# Editing a nanobody against a bacterial acyl carrier protein

The target, a bacterial acyl carrier protein: MPTEDKLKKIFAEALGIPHGIVDDNLKYAELAEWDSVAHMTLIAAIEEAFDIMMDAEDVIEMSSFVRAKQIVAKYHQ

The starting nanobody: QVQLQESGGGLVQAGGSLRLSCAASGNTSGLALAGWYRQAPGKEREFVAAILGDDRTNYADSVKGRFTISRDNAKNTVYLQMNSLKPEDTAVYYCASSPLIYWGQGTQVTVSS

Predicted structure:
């Protein structure tokens, strides 16, 4: 499964939102389902799915789906 | 909504120590992700330290071994212990939370040689 499609599924499941709204316009500040508790759930799901452990700086800076793609790419070749 | 208030800044001699505090109010679940950033005159704001709800931490290379971030959940407060301060640590220090959505007003740290 392509990395972007895998990440979309993780976002949809972790945030409890439809797959169709997970795109480059999805931002933490603009989505009520994406609060700080949901963020840590999302992080845990990403780390499990990609078998990675992200630095705290990367986690706190993951404020959008675009940023999530960029950050995960740093860890998953 | 989360309000963040930094305190503990001031003037200190090189080699000295300061402890910054970032107190949260409002919807306090926002301190599950907290970080410190700093901005020196004429420079871009830069990352200093972060702490997550699982207590994972990381630091900018320039402060590793000298600064320690910590959290007191009972007080809804995040701290930055700054030791062995250098003139290049002079900056306004900002607390941030909730993937960079909430920011404090900043506290000035001035390190004199």
């Amino acid at each position: 499964m392509p990395t972007e499609d895998k990440l979309k599924k993780i976002f949809a499941e972790a945030l409890g939102i439809p797959h169709g709204i997970v795109d480059d316009n999805l931002k933490y500040a603009e989505l009520a389902e994406w609060d700080s508790v949901a963020h840590m759930t999302l992080i845990a799901a990403i780390e499990e799915a990609f078998d990675i452990m992200m630095d705290a700086e990367d986690v706190i800076e993951m404020s959008s789906f675009v940023r999530a793609k960029q950050i995960v790419a740093k860890y998953h070749q | 909504q989360v309000q963040l208030q930094e305190s503990g800044g001031g003037l200190v001699q090189a080699g000295g120590s300061l402890r910054l505090s970032c107190a949260a109010s409002g919807n306090t679940s926002g301190l599950a992700l907290a970080g410190w950033y700093r901005q020196a005159p004429g420079k871009e704001r830069e990352f200093v330290a972060a702490i997550l709800g699982d207590d994972r931490t990381n630091y900018a290379d320039s402060v590793k071994g000298r600064f320690t971030i910590s959290r007191d959940n009972a007080k809804n407060t995040v701290y930055l212990q700054m030791n062995s301060l250098k003139p290049e640590d002079t900056a306004v220090y900002y607390c941030a939370s909730s993937p960079l959505i909430y920011w404090g007003q900043g506290t000035q740290v001035t390190v004199s040689s």

Numbering runs sequentially along each chain, with no antibody scheme. The site is largely helical, combining the target's nonpolar Met40, Ala56, Val59 and Ile60 with polar Ser36 and His39, acidic Glu47, Glu57 and Glu61, and a loop carrying Tyr28. The binder meets it with all three CDR loops and some framework.

Every structure and change in binding here comes from computation, not measurement.

## Leu33Val

For this binder, Leu33Val is predicted to hinder binding. In CDR1, Leu33 rests against the target's Ser36, His39, Met40, Val59 and Ile60. With valine, the complex cannot be modelled reliably, perhaps because the shorter side chain falls short of that surface. Leucine stays.

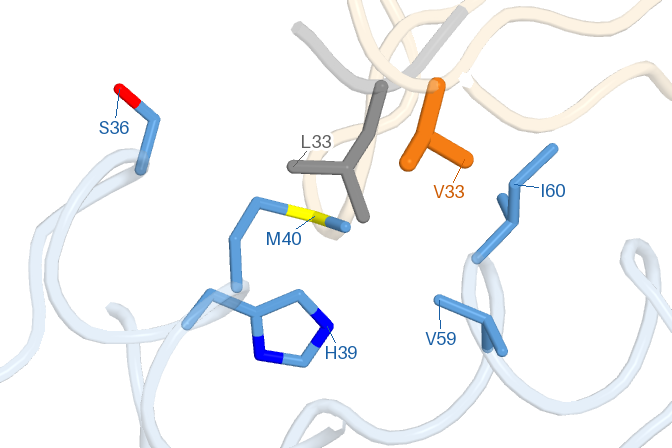
Leu33Val near the target's Ser36, His39, Met40, Val59 and Ile60, with the old side chain gray, the new one orange and target residues blue. Dashes in these pictures mark polar contacts in a single prediction; some don't hold up in repeat predictions, and the text doesn't count them.

## Leu52Arg

Leu52Arg loosens the binder's predicted hold. In CDR2, Leu52 covers the target's Met40, Ala56 and Val59. Arginine gains a salt bridge to Glu47 and a hydrogen bond to the Met54 backbone, but leaves Met40 and Val59, while the binder's Leu33 also loses contacts. The polar gains apparently cannot repay the lost packing, so Leu52 remains.

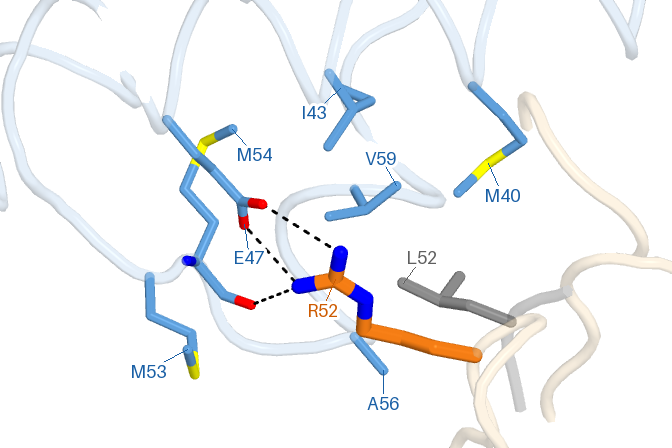
Leu52Arg with the target's Met40, Glu47, Met54, Ala56 and Val59.

## Asn58Asp + Pro99Ile

Asn58Asp + Pro99Ile leaves the modelled hold about as it was. In CDR2, Asn58 hydrogen-bonds to the backbone of the target's Ala56 and Glu57. Aspartate loses those bonds and puts negative charge near Asp55 and Glu57. In CDR3, isoleucine keeps proline's contacts with the target's Tyr28, His39 and Ser63 and adds Ile60. The effects may cancel, and neither replacement is kept.

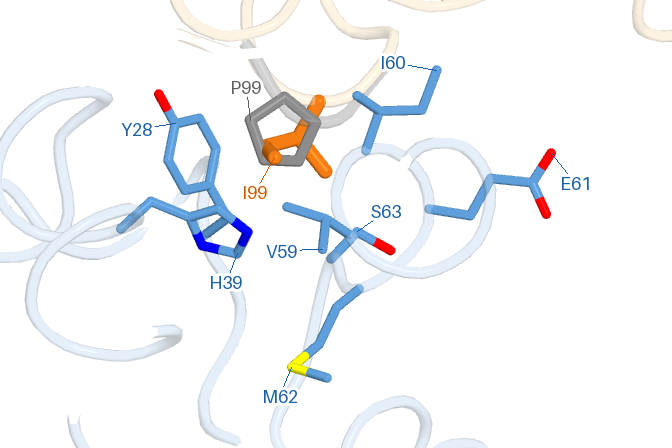
Pro99Ile with the target's Tyr28, His39, Ile60 and Ser63.

## Gly35Asn

Gly35Asn is predicted to strongly disfavor complex formation. Gly35, at the end of CDR1, only grazes the target's Ile60, and asparagine yields no trustworthy arrangement of the complex. There may be little room for a side chain here. Glycine stays.

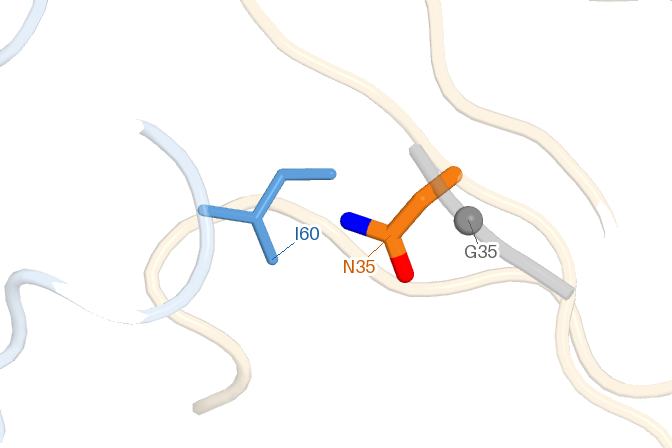
Gly35Asn beside the target's Ile60.

## Ser98Leu

For the Ser98Leu variant, computed binding strength shrinks. This CDR3 serine lies against the target's Tyr28. Leucine instead touches Ile60 and makes a backbone hydrogen bond to Ser36, while the binder's Leu33 loses both of those partners. The extra bulk may disturb its neighbors, and the replacement is dropped.

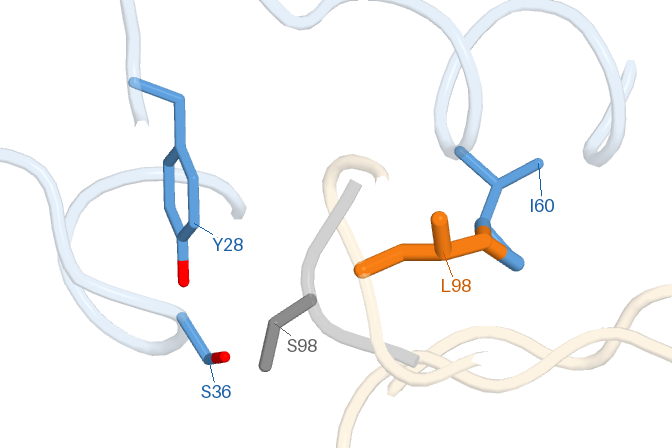
Ser98Leu with the target's Tyr28, Ser36 and Ile60.

## Ser98Gly + Pro99Leu

With Ser98Gly + Pro99Leu in place, predicted binding is about the same as for the best design so far. Glycine gives up most of serine's contact with the target's Tyr28, while leucine retains proline's partners and reaches Ile60. A loss may be offsetting a gain. The pair is set aside.

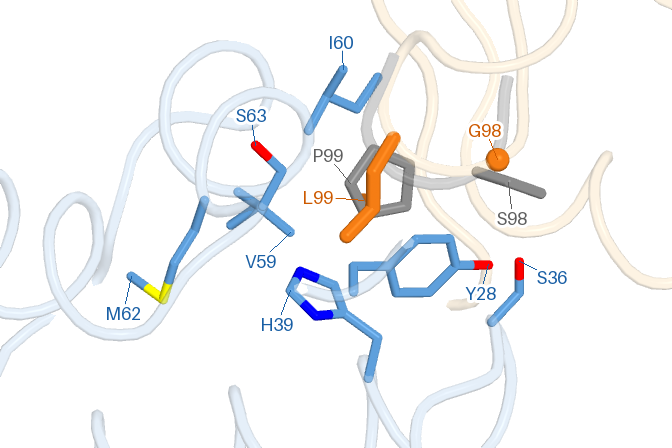
Ser98Gly + Pro99Leu with the target's Tyr28, Ser36, His39, Ile60 and Ser63.

## Gly35His

Gly35His is expected to hinder binding severely. Where glycine just brushes the target's Ile60, histidine brings a whole ring, and no reliable complex emerges. As with asparagine, crowding is a plausible cause, so glycine stays.

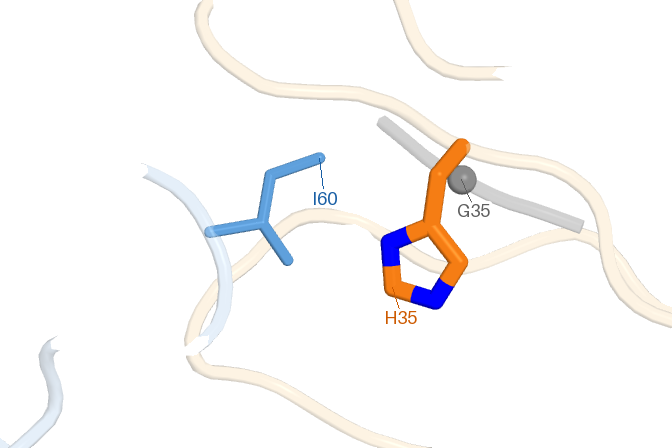
Gly35His beside the target's Ile60.

## Ala32Leu

Ala32Leu tightens the computed hold. In CDR1, alanine hardly reaches the target's Ser36, whereas leucine settles against Ser36, Val37 and Met40. The longer nonpolar side chain probably buries helix surface that alanine leaves exposed. This becomes the best design so far.

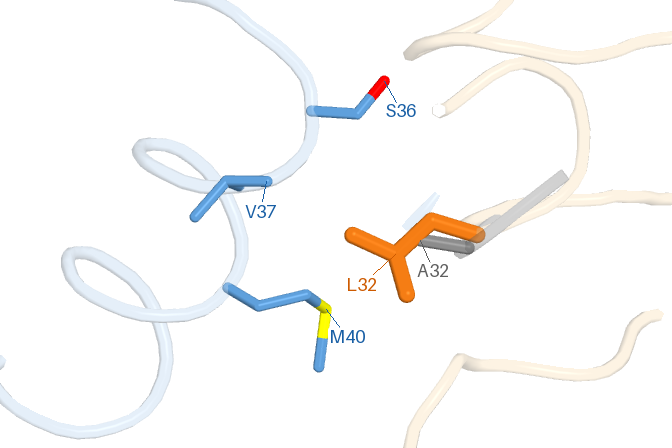
Ala32Leu with the target's Ser36, Val37 and Met40.

## Asn58Ser + Pro99Leu

Asn58Ser + Pro99Leu leaves the predicted hold tighter than in the Ala32Leu design. Serine keeps the hydrogen bond to the target's Ala56 backbone and lets go of Glu57, without adding aspartate's charge. Leucine again extends proline's contacts to the target's Ile60, which the binder's framework Tyr37 now touches too. Neither replacement is tested alone, so the credit cannot be divided. Both carry forward.

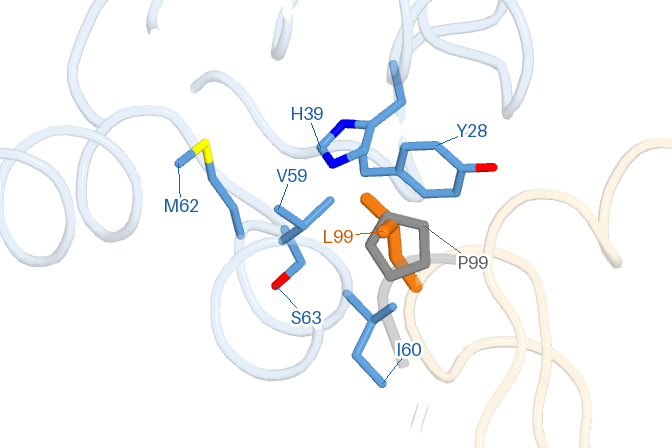
Pro99Leu with the target's Tyr28, His39, Ile60 and Ser63.

## Leu52Ile

Leu52Ile likely leaves complex formation unaffected. Both isomers contact the target's Met40, Ala56 and Val59, suggesting that this patch needs nonpolar cover more than an exact shape. Leucine is retained.

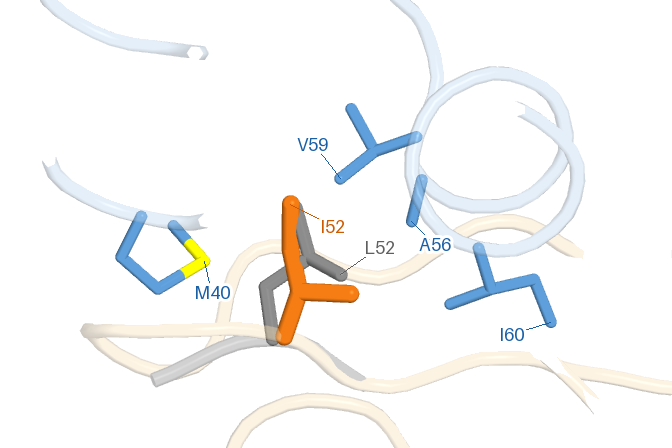
Leu52Ile with the target's Met40, Ala56, Val59 and Ile60.

## Ser98Met

For the Ser98Met variant, predicted binding weakens. Methionine touches the target's Tyr28 just as serine does, so the contacts do not explain the decline, though leucine also fared poorly here. Serine stays.

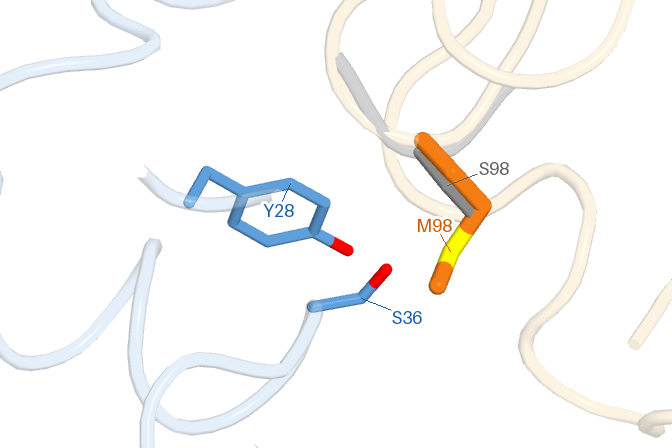
Ser98Met with the target's Tyr28 and Ser36.

## Ser29Asn

With Ser29Asn in place, modelled binding matches the best design so far fairly closely. This CDR1 serine skims the target's Ser36 and Val37, and asparagine sits more firmly against Val37. A polar amide probably gains little from a nonpolar partner, and it is not adopted.

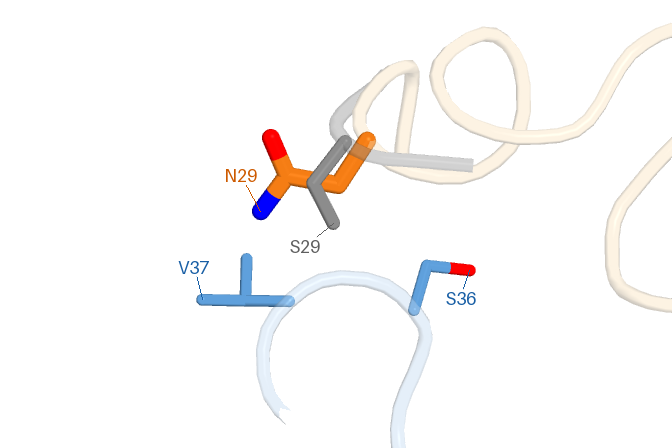
Ser29Asn with the target's Ser36 and Val37.

## Gly35Asn + Gly53Ser

For this binder, Gly35Asn + Gly53Ser is predicted to hinder binding greatly. Asn35 presses against the target's Ile60, while Ser53 in CDR2, like glycine, scarcely meets Met40. The binder's Tyr37 loses its contact with Ile60 and its hydrogen bond to Glu61, and its Ser58 loses the bond to Ala56. Asn35 is the likelier cause, given its earlier result alone. Both glycines remain.

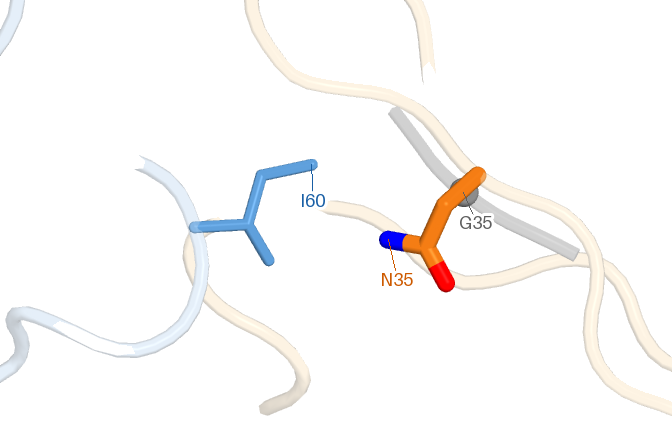
Gly35Asn, from this pair, beside the target's Ile60.

## Ser98Gly + Leu100Gly

Ser98Gly + Leu100Gly loosens the expected hold. Gly98 retains only a faint touch on the target's Tyr28 and Ser36, and Gly100 loses leucine's light contact with Ile60 and Glu61. Reduced packing or a floppier CDR3 could be responsible. The candidate is discarded.

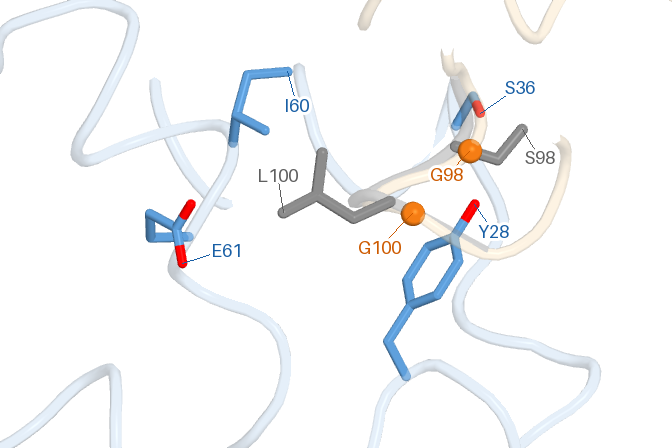
Ser98Gly + Leu100Gly with the target's Tyr28, Ser36, Ile60 and Glu61.

## Leu33Phe + Arg56Tyr

Leu33Phe + Arg56Tyr leaves the computed hold far looser. Leu33 at this stage touches the target's Ser36, His39 and Ile60, and phenylalanine adds Met40 and Val59. In CDR2, tyrosine keeps arginine's hydrogen bond to the target's Met54 backbone but forfeits the Glu47 salt bridge. The lost charge pair, the bulky ring at 33 or both could be at fault. Neither is kept.

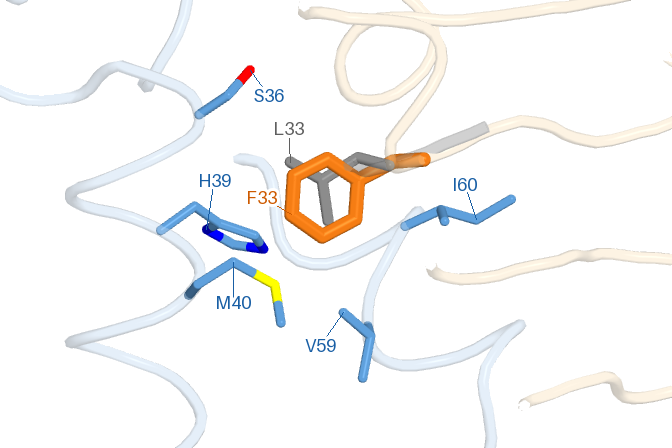
Leu33Phe with the target's Ser36, His39, Met40, Val59 and Ile60.

## Leu33Gln

Leu33Gln likely favors complex formation. Glutamine preserves leucine's contacts with the target's Ser36, His39 and Ile60, adds Met40, and hydrogen-bonds to both the side chain and backbone of Ser36. It seems to supply the reach that valine lacks, plus a polar tip suited to serine. It is carried forward.

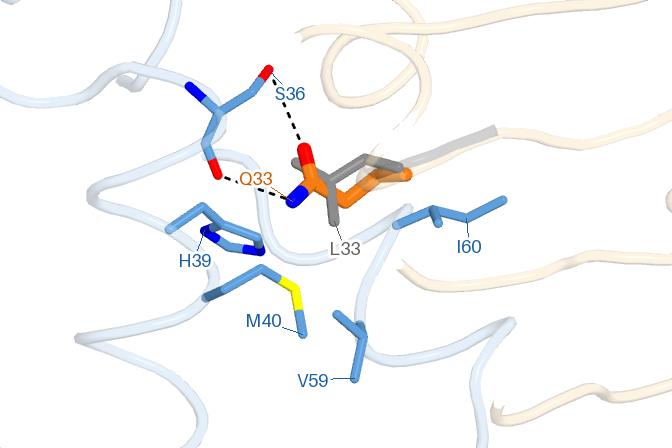
Leu33Gln with the target's Ser36, His39, Met40, Val59 and Ile60.

## The resulting design

The best design overall carries Ala32Leu + Leu33Gln + Asn58Ser + Pro99Leu. Its interface is modelled with confidence, and its predicted binding is far stronger than the starting nanobody's.

Its sequence: QVQLQESGGGLVQAGGSLRLSCAASGNTSGLLQAGWYRQAPGKEREFVAAILGDDRTSYADSVKGRFTISRDNAKNTVYLQMNSLKPEDTAVYYCASSLLIYWGQGTQVTVSS

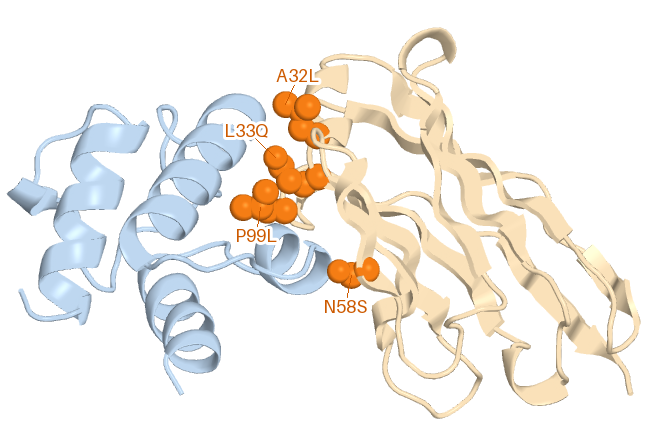
The final complex, with the target pale blue, the binder pale orange and side chains that differ from the start as orange spheres.

## What this target wants

The predictions favor a binder that covers the target's nonpolar helix surfaces while satisfying nearby polar groups. The clearest preferences are in CDR1: leucine at 32 against the target's Ser36 and Val37, and glutamine at 33 to hydrogen-bond with Ser36. At binder position 52, leucine or isoleucine suits the Met40, Ala56 and Val59 patch.

Small, neutral Ser58 and nonpolar Leu99 are favored as a pair, meeting the target's Ala56 backbone and its Tyr28 and Ile60 surface, respectively. The binder's Arg56 salt bridge to Glu47 and Tyr37 hydrogen bond to Glu61 look worth preserving, though neither is tested in isolation.

The predictions argue most strongly against replacing the binder's Gly35 with a larger residue, and against combining Phe33 with Tyr56. They also disfavor valine at 33, arginine at 52, bulky side chains at 98, and glycines at both 98 and 100.